# Fitting a nanobody to a Kocuria DUF3263 protein

How do you grip a surface where greasy side chains sit right beside charged ones? On this DUF3263 domain-containing protein from Kocuria, a helical patch mixes isoleucine, proline and tryptophan with glutamate and arginine, and a nearby loop adds alanines and aspartates. A binder has to cover the nonpolar parts without stranding a charge away from water.

The target sequence: MTTTTEEHPTALAGDAPDVLDEFERAMLDLEGQRFKYAGIKRDAITKLMVEHGYRDHSPDIRFYQILNTLIERPAAWEYAPALMKRLAEKRSL

The starting nanobody: QVQLVESGGGLVQAGGSLRLSCAASGFTKIPFQMAWYRQAPGKEREWVAAIYILSGTIKYADSVKGRFTISRDNAKNTVYLQMNSLKPEDTAVYYCYVFRAKKYWGQGTQVTVSA

Predicted starting complex, target first:
């Protein structure tokens, strides 16, 4: 059983800081997931954001602000290529 | 047809400065990331500094914080690395890097810092 910290990449020296952390992967998983009702998705977003320390008035707005920055990350394109392509197309990128 | 052309490398004494430039051409859409990497003899290529274009975020490797400055010309796809207070340990081939769905690498420019 491993008790390592390599799952939380932050701005590091050395090789490119292009590793998705647990939060970023969860955001991509959540956005790629189908929800029967929009309220269920909003509640899941709120729960995820609160679990990671985001206490914003509109956690869904902050979620999409962060999610949209993942387009500039090669690791996000490797992890969820169809989602990244869709997000880039929606923004005319 | 994408081309990354580095310039500004050379020989400099410790404590000196150099300014690297990278002209990126052939991109039809805005890049997502522009960065500098370096590779010293016998070592693996390491990240130095990056600009994330959409967010405007700038990041540096710890070994260069406070000495190096990455910047970008808003009117061009040109990225710069101002290197101050150079040390012999900064000796390396410096590579321009651009991410736009694919990863693109320049040919590199040699920086040699003498004691």
């Amino acid at each position: 059983m491993t008790t390592t910290t390599e799952e939380h990449p932050t701005a590091l020296a050395g090789d490119a800081p292009d590793v998705l952390d647990e939060f970023e992967r969860a955001m991509l998983d959540l956005e790629g997931q189908r929800f029967k009702y929009a309220g269920i998705k909003r509640d899941a977003i709120t729960k995820l954001m609160v679990e990671h320390g985001y206490r914003d008035h509109s956690p869904d707005i902050r979620f999409y602000q962060i999610l949209n920055t993942l387009i500039e990350r090669p690791a996000a394109w490797e992890y969820a290529p169809a989602l990244m392509k869709r997000l880039a197309e929606k923004r005319s990128l | 047809q994408v081309q990354l052309v580095e310039s500004g490398g050379g020989l400099v004494q410790a404590g000196g400065s150099l300014r690297l430039s990278c002209a990126a051409s052939g991109f039809t859409k805005i890049p997502f990331q522009m960065a500098w990497y370096r590779q010293a003899p016998g070592k693996e290529r390491e990240w130095v500094a990056a600009i994330y274009i959409l967010s405007g975020t700038i990041k540096y490797a710890d070994s260069v914080k406070g000495r190096f400055t990455i910047s970008r010309d808003n009117a061009k796809n040109t990225v710069y690395l101002q290197m101050n207070s150079l040390k012999p340990e900064d000796t390396a081939v410096y590579y321009c890097y651009v991410f736009r769905a694919k990863k693109y690498w320049g040919q590199g420019t040699q920086v040699t810092v003498s004691a």

Numbering runs sequentially along each chain, with no antibody scheme. Every structure and every effect on binding here comes from a prediction model, and none is measured. Each variant is built on the best design so far.

At the start, the binder's Phe32 (CDR1) and Phe99 (CDR3) lie against the helical patch. In CDR2, the backbone of residues 53 to 55 and the Ser55 side chain hydrogen-bond to the target's Glu72. The binder's framework residues Tyr37 and Trp47 touch the loop around the target's Ala16.

## The helical patch and its rim

The first variant changes Phe32 to Tyr, Phe99 to Leu and Arg100 to Gln, and predicted binding drops sharply. Phe32 had covered the target's Ile71, Glu72, Trp77 and Leu93, Phe99 had rested on Glu72, Arg73, Pro74 and Trp77, and Arg100 had hydrogen-bonded to the Leu93 backbone. The model finds no convincing placement for the variant, so the blame cannot be divided.

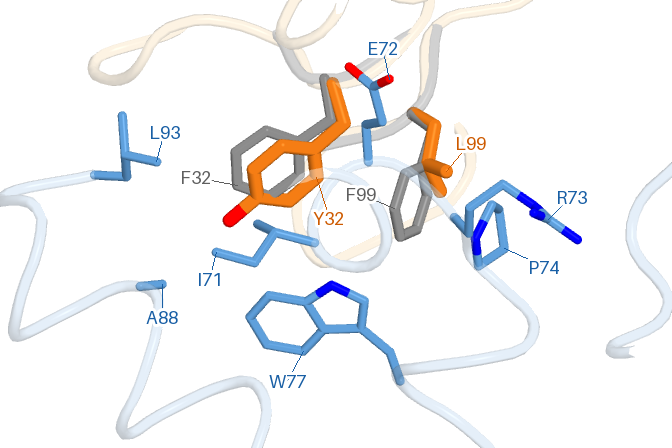
Phe32 to Tyr and Phe99 to Leu, overlaid on the earlier pose by the target's Glu72 and Trp77, with old side chains gray, new ones orange and target residues blue. Dashes in these pictures mark polar contacts in a single prediction; some don't hold up in repeat predictions, and the text doesn't count them.

Engineered into the starting design, Phe32 to Asn and Ser55 to Glu are predicted to loosen binding greatly. No reliable complex emerges. Asparagine is probably too small and polar to replace the ring, and a glutamate at 55 would bring negative charge up to the target's Glu72.

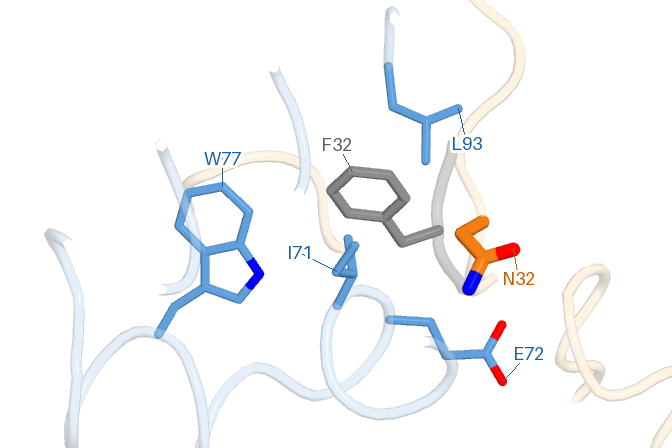
Phe32 to Asn, overlaid on the earlier pose near the target's Ile71, Glu72, Trp77 and Leu93.

Next come Phe32 to Glu, Ile53 to Pro and Tyr97 to Phe: a large predicted regression, again without a trustworthy pose. Tyr97 had only grazed the target's Pro74, so the other two look more suspect. Glutamate puts a charge on a largely nonpolar patch, and proline lacks the backbone NH that could donate a hydrogen bond to the target's Glu72.

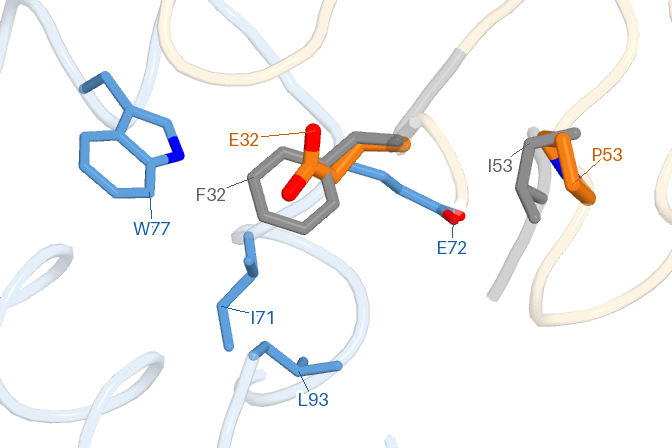
Phe32 to Glu and Ile53 to Pro, overlaid on the earlier pose beside the target's Glu72 and Trp77.

Tyr52 to Trp, Leu54 to Asn and Tyr97 to Ile are expected to weaken binding severely. Tyr52 had leaned on the target's Glu72 and Leu54 on its Leu93. The model cannot settle on a new arrangement, but extra bulk at 52 and lost nonpolar cover at 54 are plausible causes.

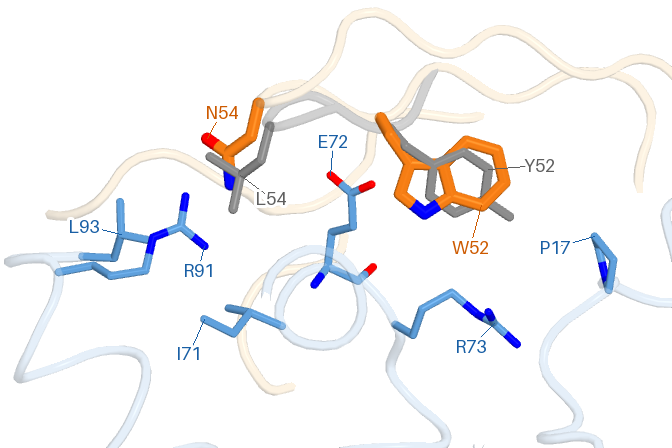
Leu54 to Asn and Tyr52 to Trp, overlaid on the earlier pose near the target's Glu72, Arg73 and Leu93.

## CDR2 and the loop around the target's Pro17

Ala50 to Pro with Lys59 to Trp appears neutral in the prediction. Neither binder position had a steady contact before. Now both meet the target's Pro17, Trp59 also reaches His8, and a shifted pose brings the binder's Tyr52 against Pro17 and Arg73. The contacts don't explain why this earns nothing, and the starting design stays.

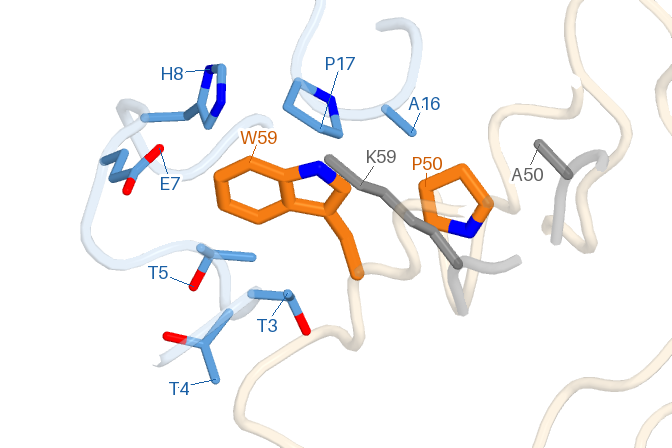
Lys59 to Trp and Ala50 to Pro, with the target's His8, Ala16 and Pro17.

With Gln33 to Leu, Tyr52 to Thr and Lys59 to Trp, modelled binding moves upward. Trp59 now lies on the target's Ala16, Pro17 and Arg73, surfaces that suit a broad, flat ring. Thr52 keeps the contact with Glu72, while Leu33 only brushes the target. The pose shifts, bringing the binder's Ala50 onto Pro17 and Ser55 onto Thr69, though Phe99 leaves Arg73.

Trp59 brought no gain in the previous variant, so its company seems to matter; perhaps the smaller residue at 52 lets the binder settle differently. All three mutations carry forward.

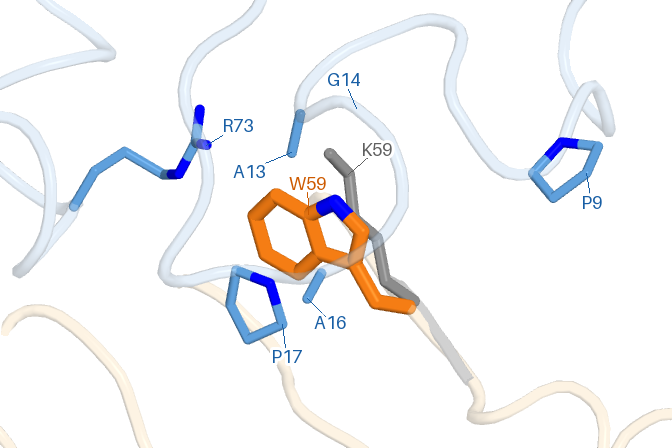
Lys59 to Trp among the target's Ala16, Pro17 and Arg73, with the old binder overlaid on the new pose.

Introducing Thr52 to Arg and Leu54 to Val loosens predicted binding dramatically. Arg52 still touches the target's Glu72 but sits close to Arg73, where the like charges probably repel. The shorter Val54 keeps its backbone hydrogen bond and no longer reaches Leu93. As the binder moves, its Trp59 also loses Arg73.

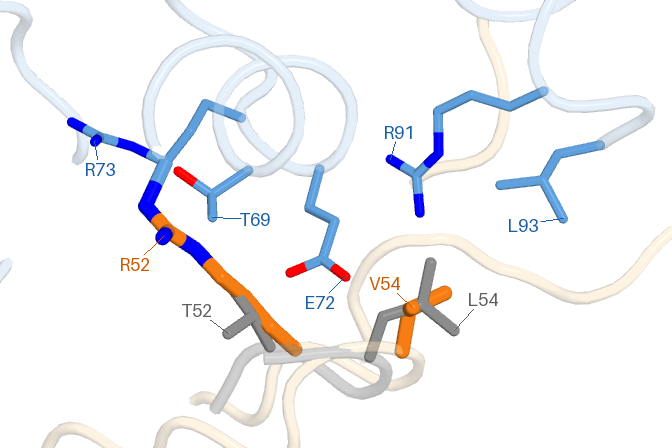
Leu54 to Val and Thr52 to Arg, beside the target's Glu72, Arg73 and Leu93.

For Trp59 to Val, Arg100 to Asp and Lys103 to Arg, the computed verdict is a steep regression, with no dependable pose. Valine is unlikely to span the surface Trp59 covered. The other mutations alter Arg100's link to the target's Leu93 backbone and a salt bridge from Lys103 to the target's Glu78.

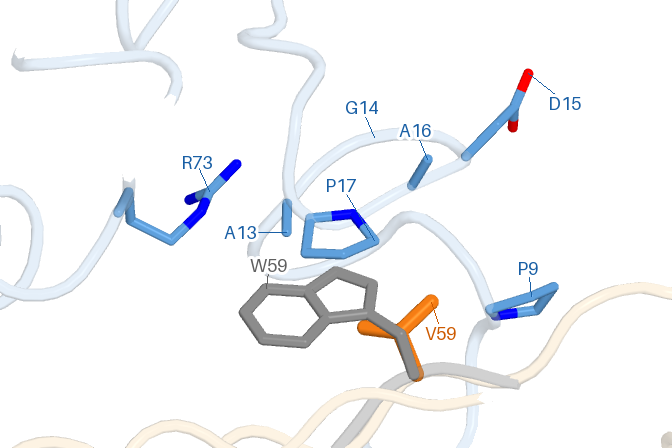
Trp59 to Val, overlaid on the earlier pose by the target's Ala16, Pro17 and Arg73.

Leu33 to Tyr, Ser55 to Ile and Trp59 to Lys should weaken binding, according to the model. Tyr33 gains contact with the target's Asp18 and Pro74, but Lys59 holds nothing steadily. Ile55 keeps the backbone hydrogen bond to the target's Glu72 and loses the one from serine's hydroxyl. Those losses presumably outweigh the gain.

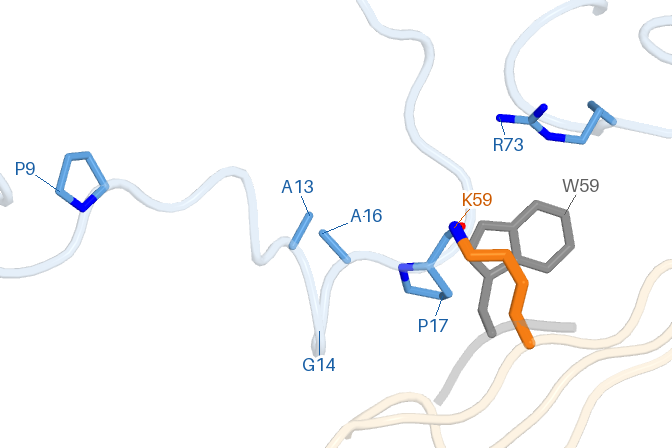
Trp59 to Lys, with the target's Ala16, Pro17 and Arg73.

## The surface from the target's Thr69 to Trp77

Leu54 to Ile with Phe99 to Lys appears to compromise predicted binding badly. No credible complex is found. A flexible, charged lysine seems a poor substitute for a ring lying on the target's Pro74 and Trp77, although isoleucine's branching could also disturb the CDR2 turn.

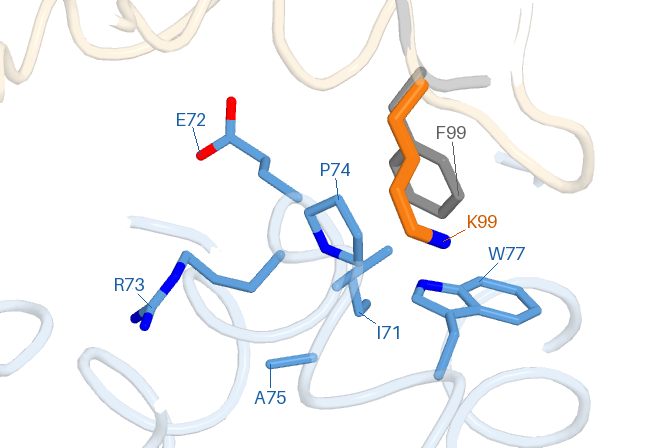
Phe99 to Lys, overlaid on the earlier pose near the target's Glu72, Pro74 and Trp77.

After Thr52 to Leu, Phe99 to Leu and Lys103 to Arg, modelled binding falls a long way, and the binder's placement is uncertain. Both variants carrying Leu99 have now fared poorly. Being nonpolar may not be enough against the target's Pro74 and Trp77, though the accompanying mutations cloud that inference.

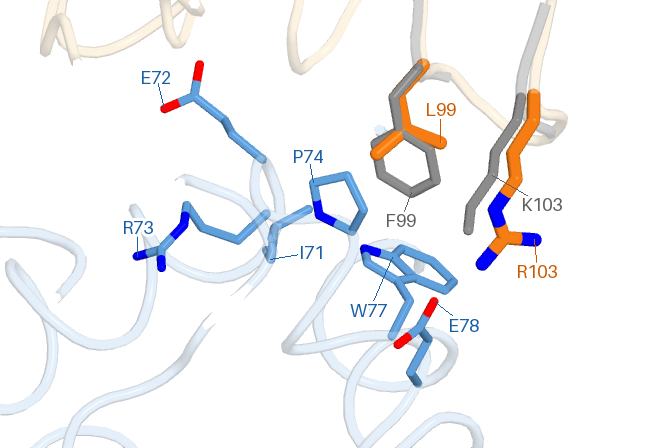
Phe99 to Leu and Lys103 to Arg, overlaid on the earlier pose by the target's Pro74, Trp77 and Glu78.

Added to the best design so far, Ala50 to Val and Thr57 to Ile tighten predicted binding. Val50 stays on the target's Pro17 with a larger nonpolar side chain. Thr57 had no steady partner, whereas Ile57 meets the target's Leu12 and Thr69, linking loop and helix. The binder's Trp47 loses a contact with Asp15, but the added packing apparently compensates. Both mutations are kept.

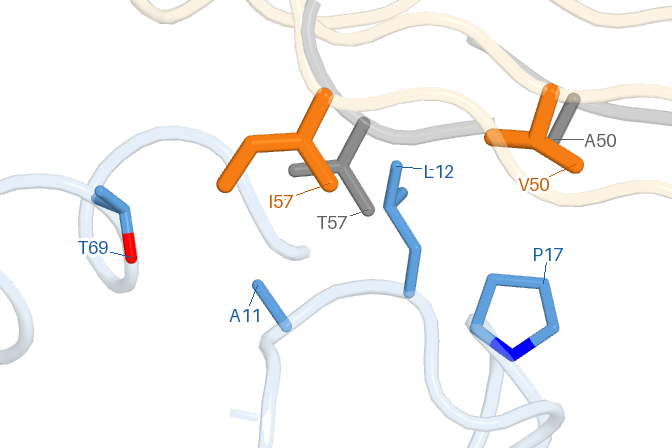
Thr57 to Ile and Ala50 to Val, with the target's Leu12, Pro17 and Thr69.

Now Phe32 to Tyr, Leu54 to Ile and Trp59 to Tyr: a major computed regression. Tyr32 and Ile54 keep their predecessors' partners, and Tyr59 stays on the target's Pro17 while trading packing on Arg73 for a hydrogen bond. The pose shifts and the binder's Phe99 leaves Glu72, but such modest changes don't account for so large a drop.

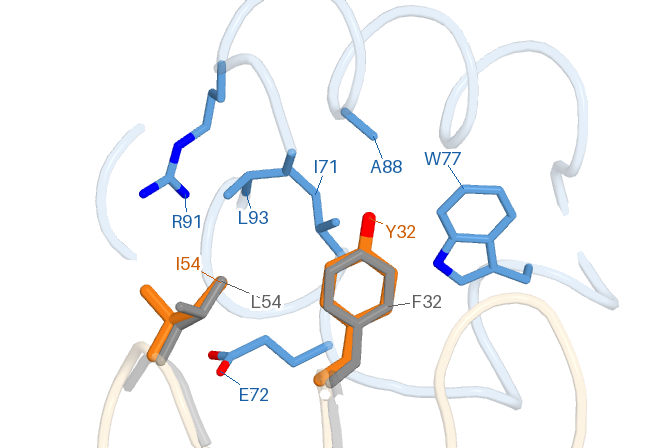
Phe32 to Tyr and Leu54 to Ile, near the target's Ile71, Glu72, Trp77 and Leu93.

The expectation for Ile53 to Val and Ser55 to Lys is much weaker binding. A lysine near the target's Glu72 sounds attractive, yet the model offers no firm pose. The turn may need serine's small size and short hydrogen bond, though Val53 could share the blame.

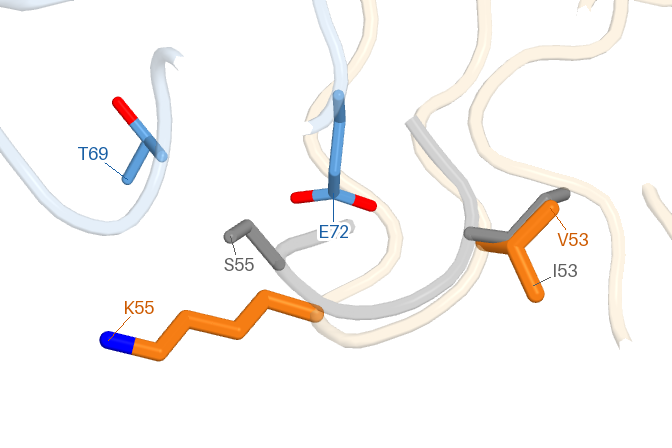
Ser55 to Lys and Ile53 to Val, overlaid on the earlier pose beside the target's Thr69 and Glu72.

In the model, Phe32 to Leu, Ser55 to Ala and Phe99 to Tyr appear to undermine binding heavily. Leu32 touches only the target's Glu72, giving up Ile71, Trp77 and Leu93. Ala55 has no hydroxyl to offer Glu72, and Tyr99 slips off that residue as the pose moves. Each substitution is chemically mild, but each loses part of its hold.

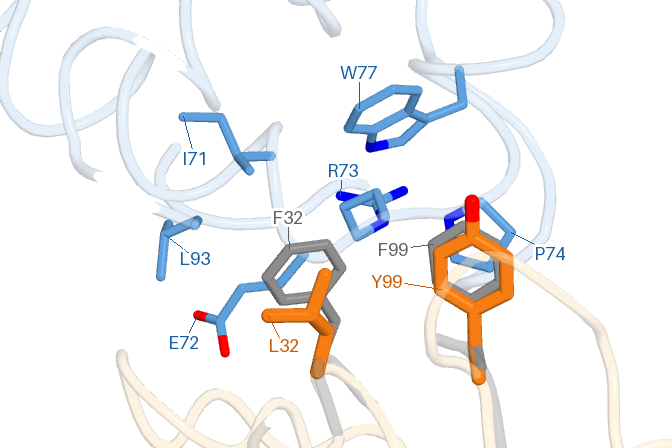
Phe99 to Tyr and Phe32 to Leu, against the target's Ile71, Glu72, Pro74, Trp77 and Leu93.

## The CDR2 face and the CDR3 edge

Changing Val50 to Ala, Thr52 to Tyr and Trp59 to Lys sends predicted binding downward. With these starting residues restored, positions 50 and 59 let go of the target's Pro17, and the binder's Ser55 and Ile57 leave Thr69. Its Leu33 and Ala101 pick up Pro74 and Trp77, respectively, which apparently doesn't make up the difference.

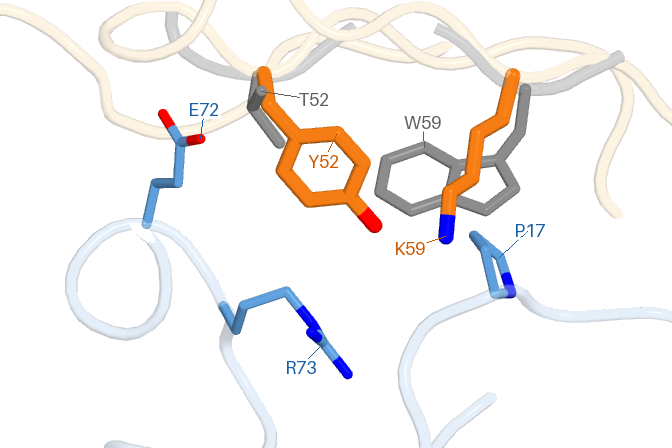
Trp59 to Lys and Thr52 to Tyr near the target's Pro17, Glu72 and Arg73, with the old binder overlaid on the new pose.

Built into the best design so far, Thr52 to Tyr, Trp59 to Lys and Arg100 to Gly loosen modelled binding drastically. Tyr52 touches the target's Glu72 and Arg73, while Lys59 and Gly100 have no steady partners. The binder's Val50 loses Pro17, and Ile53 loses its backbone hydrogen bond to Glu72. Arg100 had only skimmed Leu93, so glycine may do harm by making CDR3 floppier, but this variant doesn't isolate it.

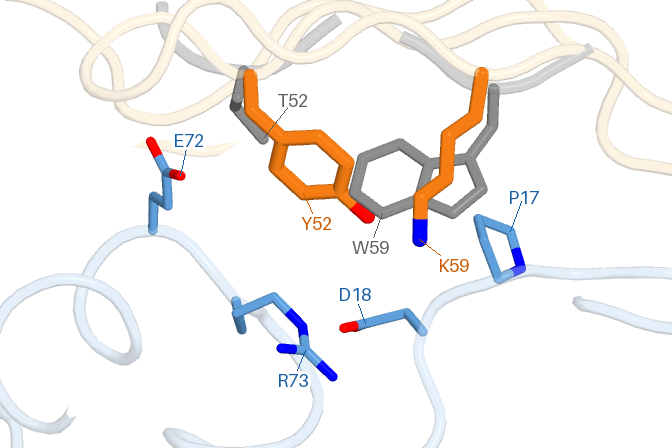
Trp59 to Lys and Thr52 to Tyr by the target's Pro17, Asp18, Glu72 and Arg73, with the old binder overlaid on the new pose.

Ile57 to Trp, Ile58 to Gln and Phe99 to Tyr come out as a large predicted regression, with no secure pose. Ile58 had no steady contact to lose. Tryptophan may crowd the space by the target's Leu12 and Thr69, and tyrosine's hydroxyl may fit poorly around Pro74 and Trp77.

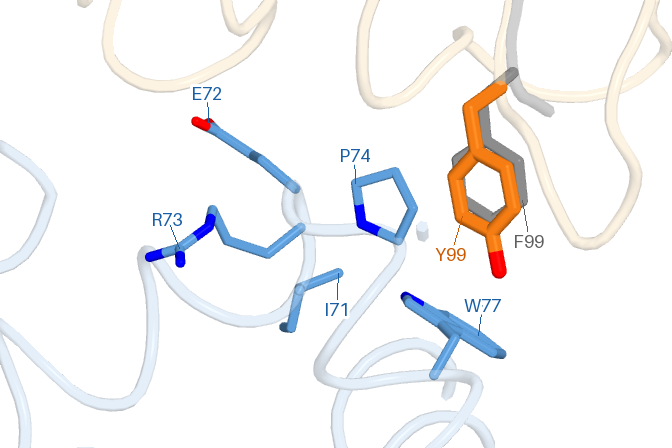
Phe99 to Tyr, shown with the target's Glu72, Arg73, Pro74 and Trp77.

Ala101 to Glu, Lys102 to Gly and Lys103 to His are expected to strengthen binding. Positions 101 and 102 have no steady target contact before or after. His103 gives up the salt bridge to the target's Glu78 and just brushes Pro74, while the binder's Tyr97 now packs against that proline. The contacts explain little here, and a change in CDR3's shape or charge may be responsible. All three mutations are kept.

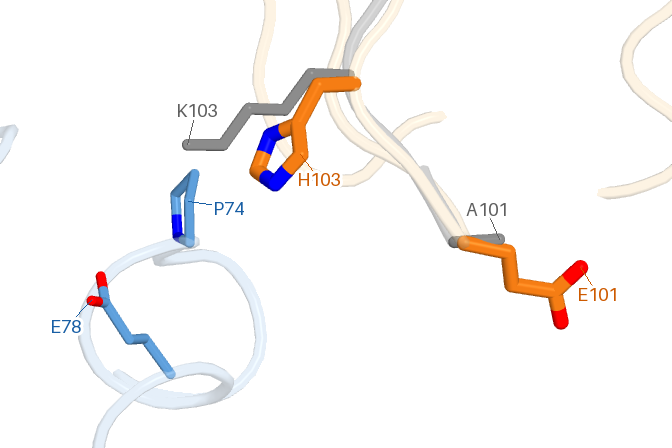
Lys103 to His and Ala101 to Glu, with the target's Pro74 and Glu78.

## The whole interface

That variant is the best overall, with a confidently modelled interface and far better predicted binding than the start. It carries Leu33, Val50, Thr52, Ile57, Trp59, Glu101, Gly102 and His103.

Its sequence: QVQLVESGGGLVQAGGSLRLSCAASGFTKIPFLMAWYRQAPGKEREWVAVITILSGIIWYADSVKGRFTISRDNAKNTVYLQMNSLKPEDTAVYYCYVFREGHYWGQGTQVTVSA

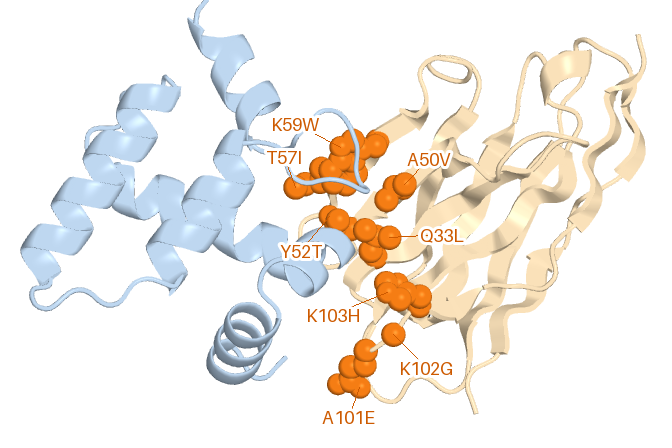
The final complex, with the target pale blue, the binder pale orange and side chains that differ from the start as orange spheres.

What does this target want? The predictions favor phenylalanine at binder positions 32 and 99, together covering the target's Ile71, Pro74, Trp77 and Leu93. They also favor an intact Ile53, Leu54 and Ser55 turn, offering backbone hydrogen bonds and a small hydroxyl to the target's Glu72. Every variant altering these five positions fared worse, though always with more than one mutation.

Toward the target's loop, the model prefers nonpolar cover: Val50 and Trp47 on Pro17, Ile57 between Ala13 and Thr69, and Trp59 spread from Ala13 to Pro17 and onto Arg73, with a hydrogen bond to the Gly14 backbone. A compact Thr52 accompanies this arrangement. At the CDR3 edge, the salt bridge to the target's Glu78 appears dispensable.

The predictions argue against shrinking either phenylalanine or adding a hydroxyl or charge to it, against removing the hydroxyl at 55 or the large ring at 59, and against placing a positive charge at 52, next to the target's Arg73.